# Reading a minibinder's interface with a SnoaL-like polyketide cyclase

The starting design is a 64-residue minibinder that lays two helices and their flanking loops across a surface of a bacterial SnoaL-like polyketide cyclase, formed mostly by strands. All structures and changes in binding described here come from a computational model that scores predicted interfaces, not from measurement.

Target sequence: MSTPSPRADLDARTPEQVLDEHLRLSRTGTLDEDLVRNFSPDLVVLTGDGVHRGHAGMRDLAARLRRELPGMEFTYKATVVSGHMAFLEWSTTARNGARVDDGTDSYWIEGGRIVAQTIHYTVIPPQS

Starting binder: MTVEEVFGLEEVEEFVKDLAKTPEGKRLLRRMAKYFKEELKHLEESDPEEVEKYDRVFKKYLSQ

Here is the predicted structure of the unmutated complex.
Amino acid sequence: MSTPSPRADLDARTPEQVLDEHLRLSRTGTLDEDLVRNFSPDLVVLTGDGVHRGHAGMRDLAARLRRELPGMEFTYKATVVSGHMAFLEWSTTARNGARVDDGTDSYWIEGGRIVAQTIHYTVIPPQS
Amino acid sequence: MTVEEVFGLEEVEEFVKDLAKTPEGKRLLRRMAKYFKEELKHLEESDPEEVEKYDRVFKKYLSQ
Repeated sequence: MSTPSPRADLDARTPEQVLDEHLRLSRTGTLDEDLVRNFSPDLVVLTGDGVHRGHAGMRDLAARLRRELPGMEFTYKATVVSGHMAFLEWSTTARNGARVDDGTDSYWIEGGRIVAQTIHYTVIPPQS
Repeated sequence: MTVEEVFGLEEVEEFVKDLAKTPEGKRLLRRMAKYFKEELKHLEESDPEEVEKYDRVFKKYLSQ
């Protein structure tokens, strides 16, 4: 019997394993690697601005975040995983002093991939 | 796409119920509840009454 394909190995991961890798790659990896390994091509992301779909939607959101918060690094304040769902509390400070104190994400994780996510954060501009 | 197709109500309730067992879990639920409902409203086929079912789940377990 042949060994499982790399895709089958990814599909078998638990929600906790998926979230852990996603958070690691968000800090130390690339967006391309993170999307391929951890996000469904059919992903739905909900924000205060509306609905964002697939890997292209996530790329747009990531680009926006980087423009709003140049040089940012995530601080993960809390994570919880239970069943198919996860919740993340995060913050960041950008190089220019802009910051987020209220970052929150919810996730639906199934078949070794994030298939739905909500994202909320408020950018506090630099103090003058 | 409907709210249920994205976040199943039964599964959300189990998640909320599980987190509500501890004070730290309840703290996280209050953070989640603050915005989860608002984001769900963006789904094309969302029904305000359906979205309110999710809000009631949060309220049920946060009041205990």

The binder's N-terminal loop and helix 1 cover target residues including Val80, Met85 and Trp108. Helix 2 runs from the target's Ala78 and Glu89, past Phe87 and Thr118, to its Thr47–Gly50 loop. Each candidate makes replacements in the binder and is compared with the parent sequence, the best design up to that point.

## Along helix 2

Binder Glu39 lies against the target's Leu46, Thr47 and Thr118. What does E39Q do?

The calculation favors it, and it becomes the parent sequence. Gln39 keeps those contacts and adds a hydrogen bond to the backbone of target Ile119. The likely reason is that an amide can donate a hydrogen bond, which a charged carboxylate cannot.

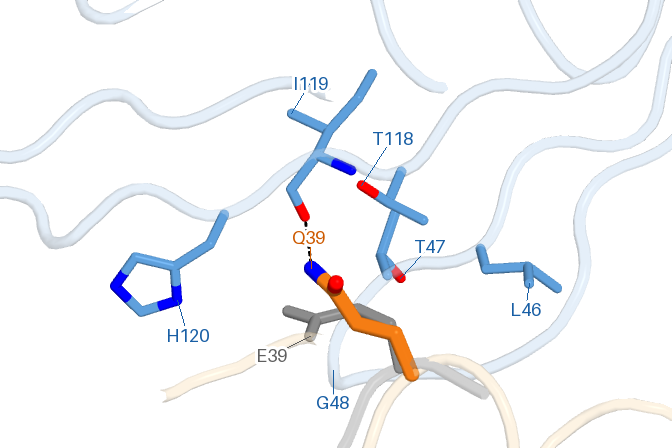
E39Q near target Leu46, Thr47, Thr118 and Ile119, with the old side chain gray, the new one orange and target residues blue. Dashes in these pictures mark polar contacts in a single prediction; only those that persist from model to model count as bonds in the text.

Binder His42 touches target Gly48 and Gly50 and hydrogen-bonds to the backbone of Thr47 and Gly48. How does H42I compare?

The score is about level, so the parent sequence stays. Ile42 still meets both glycines without the hydrogen bonds, suggesting that nonpolar contact can serve about as well here.

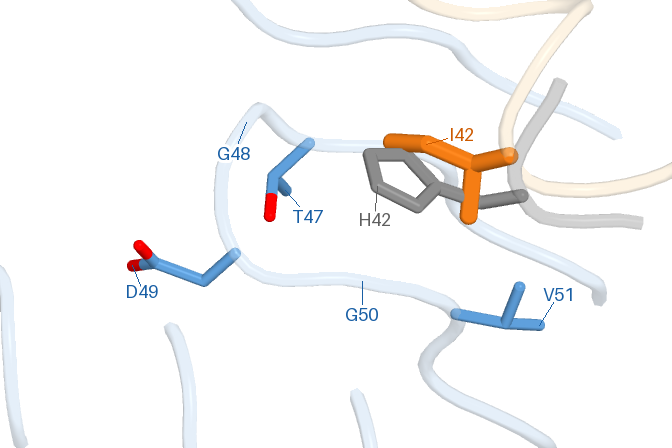
H42I beside the target's Thr47–Val51 stretch.

What follows from L40Q, where the binder's leucine only grazes target Leu46?

This candidate is far inferior by the score and is dropped. Gln40 makes no lasting target contact, and binder Tyr35 loses a hydrogen bond to target His120. These changes hardly explain so large an effect; the leucine may support the binder's own fold.

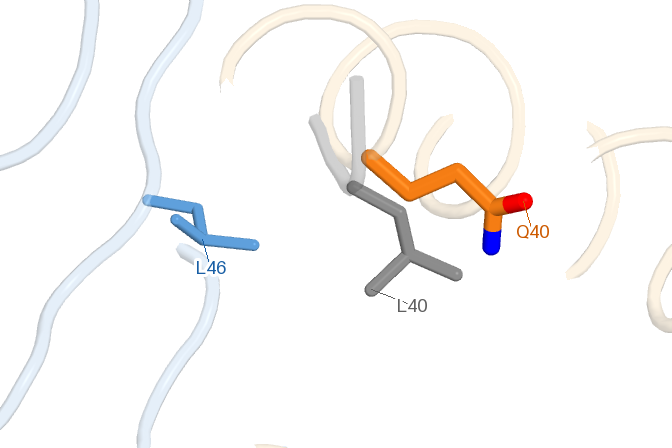
L40Q near target Leu46.

Binder Arg31 forms a salt bridge with target Glu89 and a hydrogen bond to the backbone of Asp102, while lying near the target's like-charged Lys77. What does R31K change?

It is superior by the score and is carried forward. Lys31 forms salt bridges with both Glu89 and Asp102, touches target Phe87 and Thr104, and no longer crowds Lys77. Its compact charged tip probably fits better between the two acids.

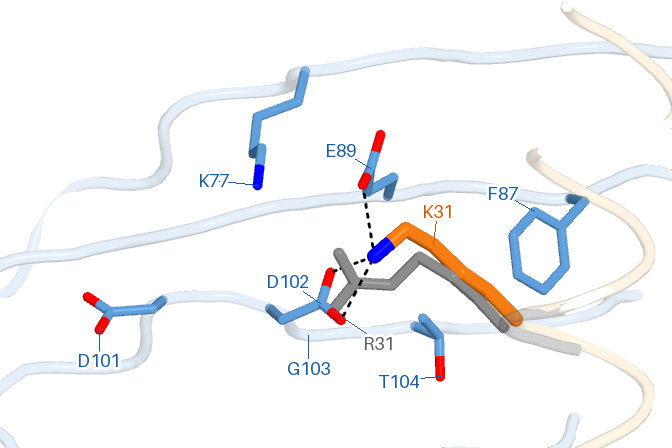
R31K among target Lys77, Phe87, Glu89, Asp102 and Thr104.

## Around target Phe87 and Leu46

Binder Phe15 covers the target's Ser82, Met85, Ala86 and Phe87, Lys31 pairs with the two acids, and Leu40 brushes Leu46. How does F15P/K31L/L40Q fare?

The calculation strongly disfavors it, and the model cannot place it reliably on the target. Proline may break helix 1, and leucine cannot form salt bridges, but L40Q is already costly alone, so the blame cannot be apportioned.

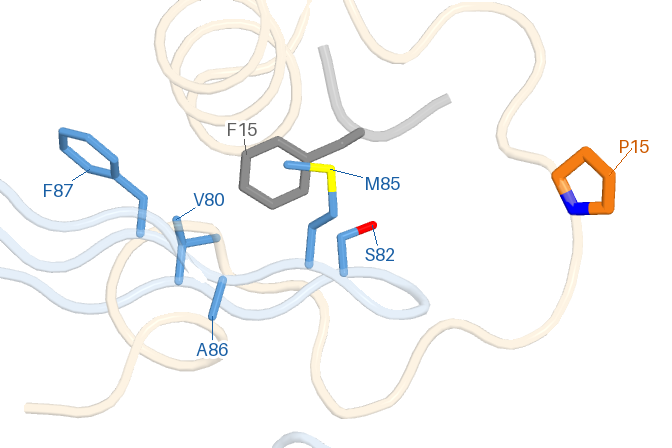
F15P, laid onto the parent sequence's pose, near target Ser82, Met85, Ala86 and Phe87.

Just beyond helix 2, binder Leu43 rests on target Leu46. What is the effect of L43E?

The candidate is inferior by the score and is set aside. Glu43 gains a salt bridge with target Arg53 but gives up Leu46. An ion pair that must compete with water may be worth less than the nonpolar contact it displaces.

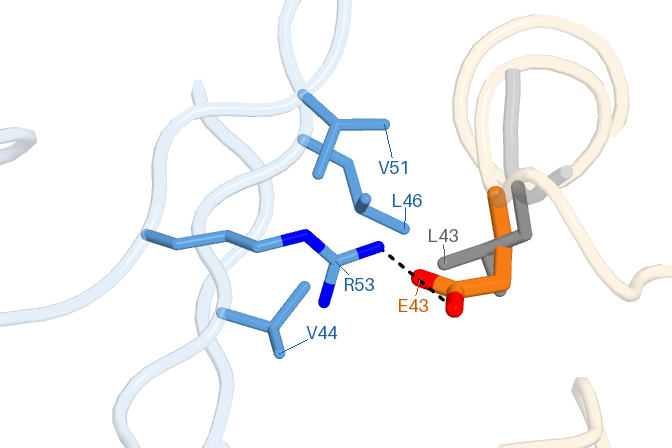
L43E near target Leu46 and Arg53.

In helix 1, binder Leu19 meets target Val80. Where does L19I leave the design?

The calculation has no real preference, and leucine stays. Ile19 also meets Val80, so this site seems tolerant of different aliphatic shapes.

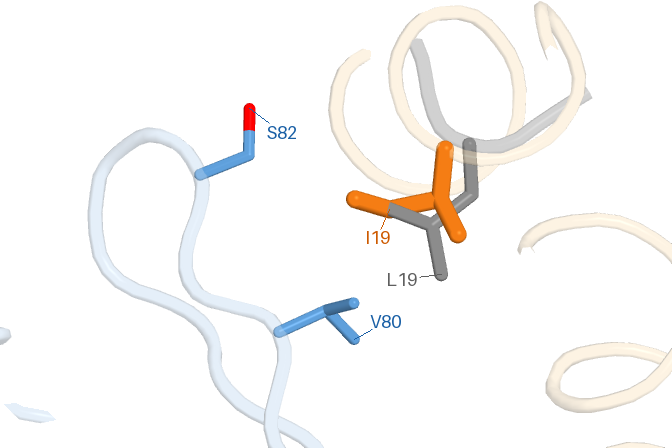
L19I beside target Val80 and Ser82.

Binder Met32 sits against target Phe87. What happens with M32T?

Threonine is disfavored by the calculation and is not kept. It still touches Phe87, but binder Leu28 and Lys31 lose that ring while Leu19 and Leu29 reach it, and Lys31 nears target Lys77. The shorter side chain probably lets the surrounding packing shift unhelpfully.

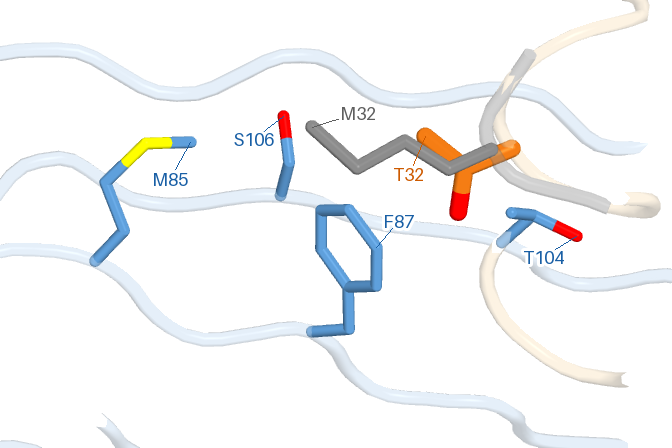
M32T near target Met85, Phe87, Thr104 and Ser106.

## The N-terminal loop and helix 1

Binder Phe7 nestles among the target's Met85, Trp108, Ala116, Gln117 and Thr118. How does the site respond to F7W?

By the score, tryptophan is inferior, so phenylalanine remains. Trp7 keeps every partner and adds target Ser106 and Tyr107. The contacts do not explain the loss, though the larger ring may fit less comfortably.

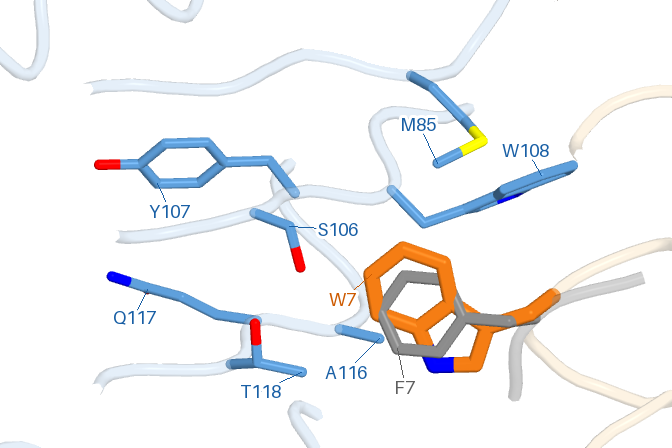
F7W among target Met85, Ser106–Trp108 and Ala116–Thr118.

Binder Met1 skims target Val44 and Arg53, Phe7 occupies the site just described, and Asp18 hydrogen-bonds to target Ser82. What comes of M1Q/F7H/D18E?

The combination is strongly disfavored and is discarded. Gln1 has no stable partner, His7 retains only Met85 and Trp108, and Glu18 touches Ser82 without the hydrogen bond. Poorer filling by the smaller, polar histidine is a plausible cause, but no replacement is isolated.

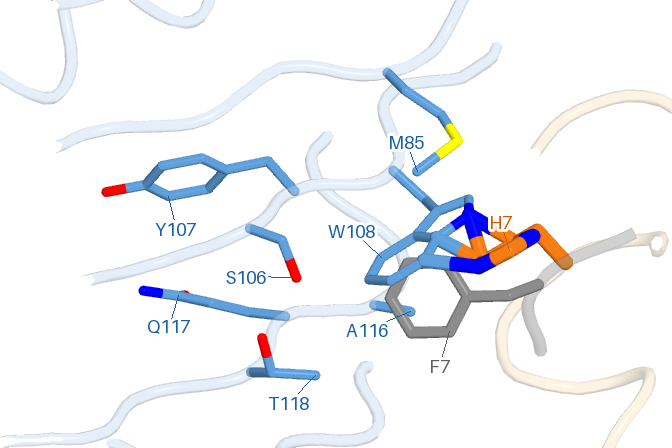
F7H among target Met85, Ser106–Trp108 and Ala116–Thr118.

Binder Val3 has no regular target contact, Glu11 lies against target His84 and Trp108, and Leu19 meets Val80. What does V3P/E11G/L19V yield?

Superior by the score, it becomes the new parent sequence. Pro3 remains unengaged, Gly11 only brushes target Met85 and Trp108, and Val19 keeps Val80, which binder Phe15 now reaches too. Smaller side chains may let helix 1 settle better, although none of the three can be credited alone.

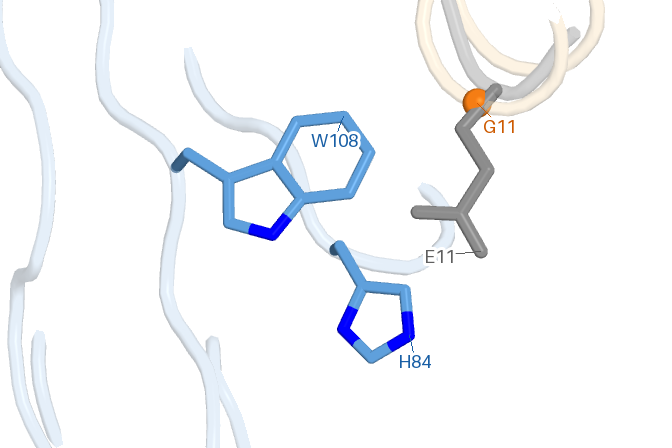
E11G near target His84 and Trp108.

Binder Asp18 both touches and hydrogen-bonds to target Ser82. How does D18S compare?

The score hardly moves, and aspartate stays. Ser18 preserves the hydrogen bond with less contact, suggesting that the negative charge is dispensable.

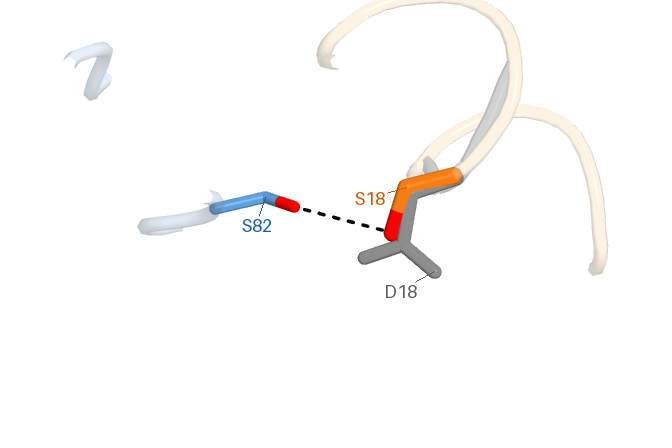
D18S beside target Ser82.

## Across both helices

Early in helix 2, binder Glu24 just reaches target Ala78. What does E24V do?

The calculation rates the two about equally, leaving the parent sequence unchanged. Val24 has no persistent target contact, as might be expected at the rim of the interface.

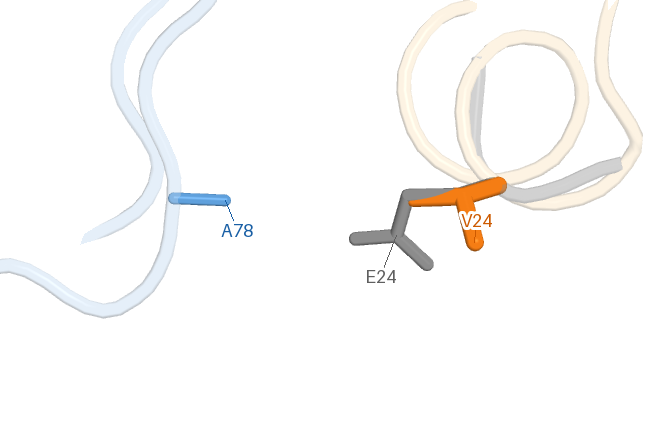
E24V near target Ala78.

Binder Gly8 grazes target Trp108, Phe15 spans Val80, Ser82, Met85, Ala86 and Phe87, and Met32 also meets Phe87. How does G8I/F15V/M32V fare?

It proves far inferior by the score and is dropped. Ile8 finds no steady partner, Val15 loses Val80 and Ala86, and Val32 touches Phe87 and target Ser106. Binder Phe7 also loses target Met85 and Gln117. Shrinking two central side chains probably leaves the interface underfilled, but their effects cannot be separated from that of G8I.

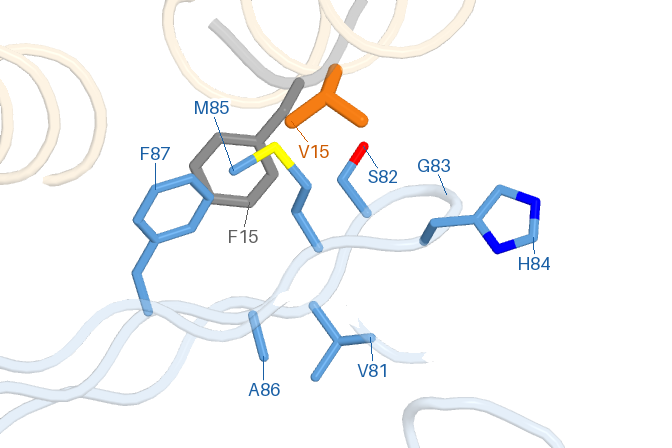
F15V beside the target's Val81–Phe87 stretch.

Binder Val6 rests on target Val44, while Glu24 and Leu40 lightly touch target Ala78 and Leu46, respectively. What results from V6M/E24W/L40Y?

The calculation disfavors this candidate, so it is not kept. Met6 adds target Leu46 and Ala116, Trp24 presses on Ala78, and Tyr40 on Leu46. However, binder Lys31 loses packing against target Phe87 and Glu89. The combined bulk at the edges may disturb the center.

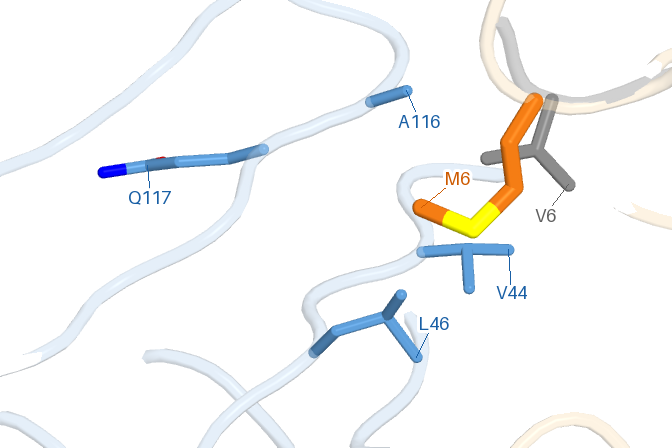
V6M near target Val44, Leu46, Ala116 and Gln117.

Binder Val12 touches target Met85, Arg27 forms a salt bridge with target Glu89, and Tyr35 lies against target His120. What happens with V12E/R27Q/Y35F?

This candidate is heavily disfavored, and no trustworthy binding position emerges. It puts a charge at a nonpolar contact, removes a salt-bridge partner and deletes a hydroxyl; any of these could contribute.

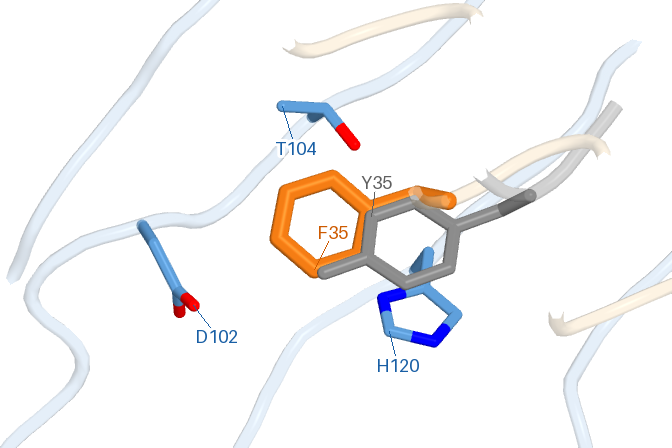
Y35F near target Asp102, Thr104 and His120.

## What the target asks of a binder

The best design carries V3P/E11G/L19V/R31K/E39Q. It is far superior to the start by the score, and its interface is predicted with confidence.

Final binder: MTPEEVFGLEGVEEFVKDVAKTPEGKRLLRKMAKYFKEQLKHLEESDPEEVEKYDRVFKKYLSQ

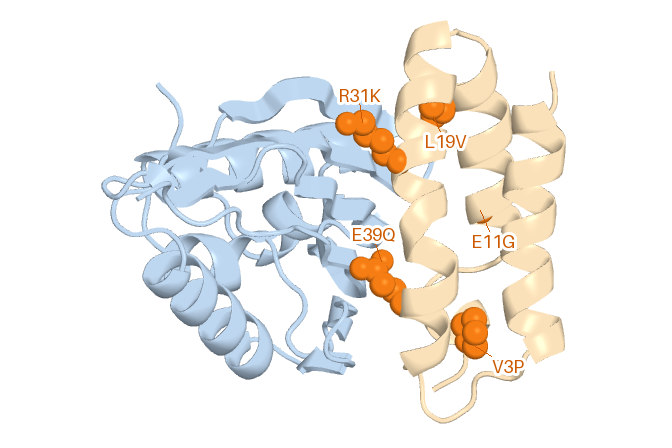
The whole final complex, with the target pale blue, the binder pale orange and side chains that differ from the start as orange spheres.

The predictions favor a well-fitted nonpolar center. Binder Phe7 occupies the site around target Met85 and Trp108, where it is preferred to tryptophan. Binder Phe15, Leu28 and Met32 surround target Phe87, with methionine preferred to threonine at 32. The case for Phe15, Val12 and Tyr35 rests on their contacts and on combined replacements only.

Around this center, the predictions favor specific polar partners: binder Lys31 between target Glu89 and Asp102, alongside Arg27, and a neutral amide at 39 for the backbone of target Ile119. Leucine is the preferred choice among those tried at binder positions 40 and 43. Positions 18, 19, 24 and 42 appear more forgiving, and Pro3, Gly11 and Val19 are supported only as a set.

The calculations argue against polar side chains at 40 and 43, against shrinking the central residues, and against adding bulk simply to touch more of the target.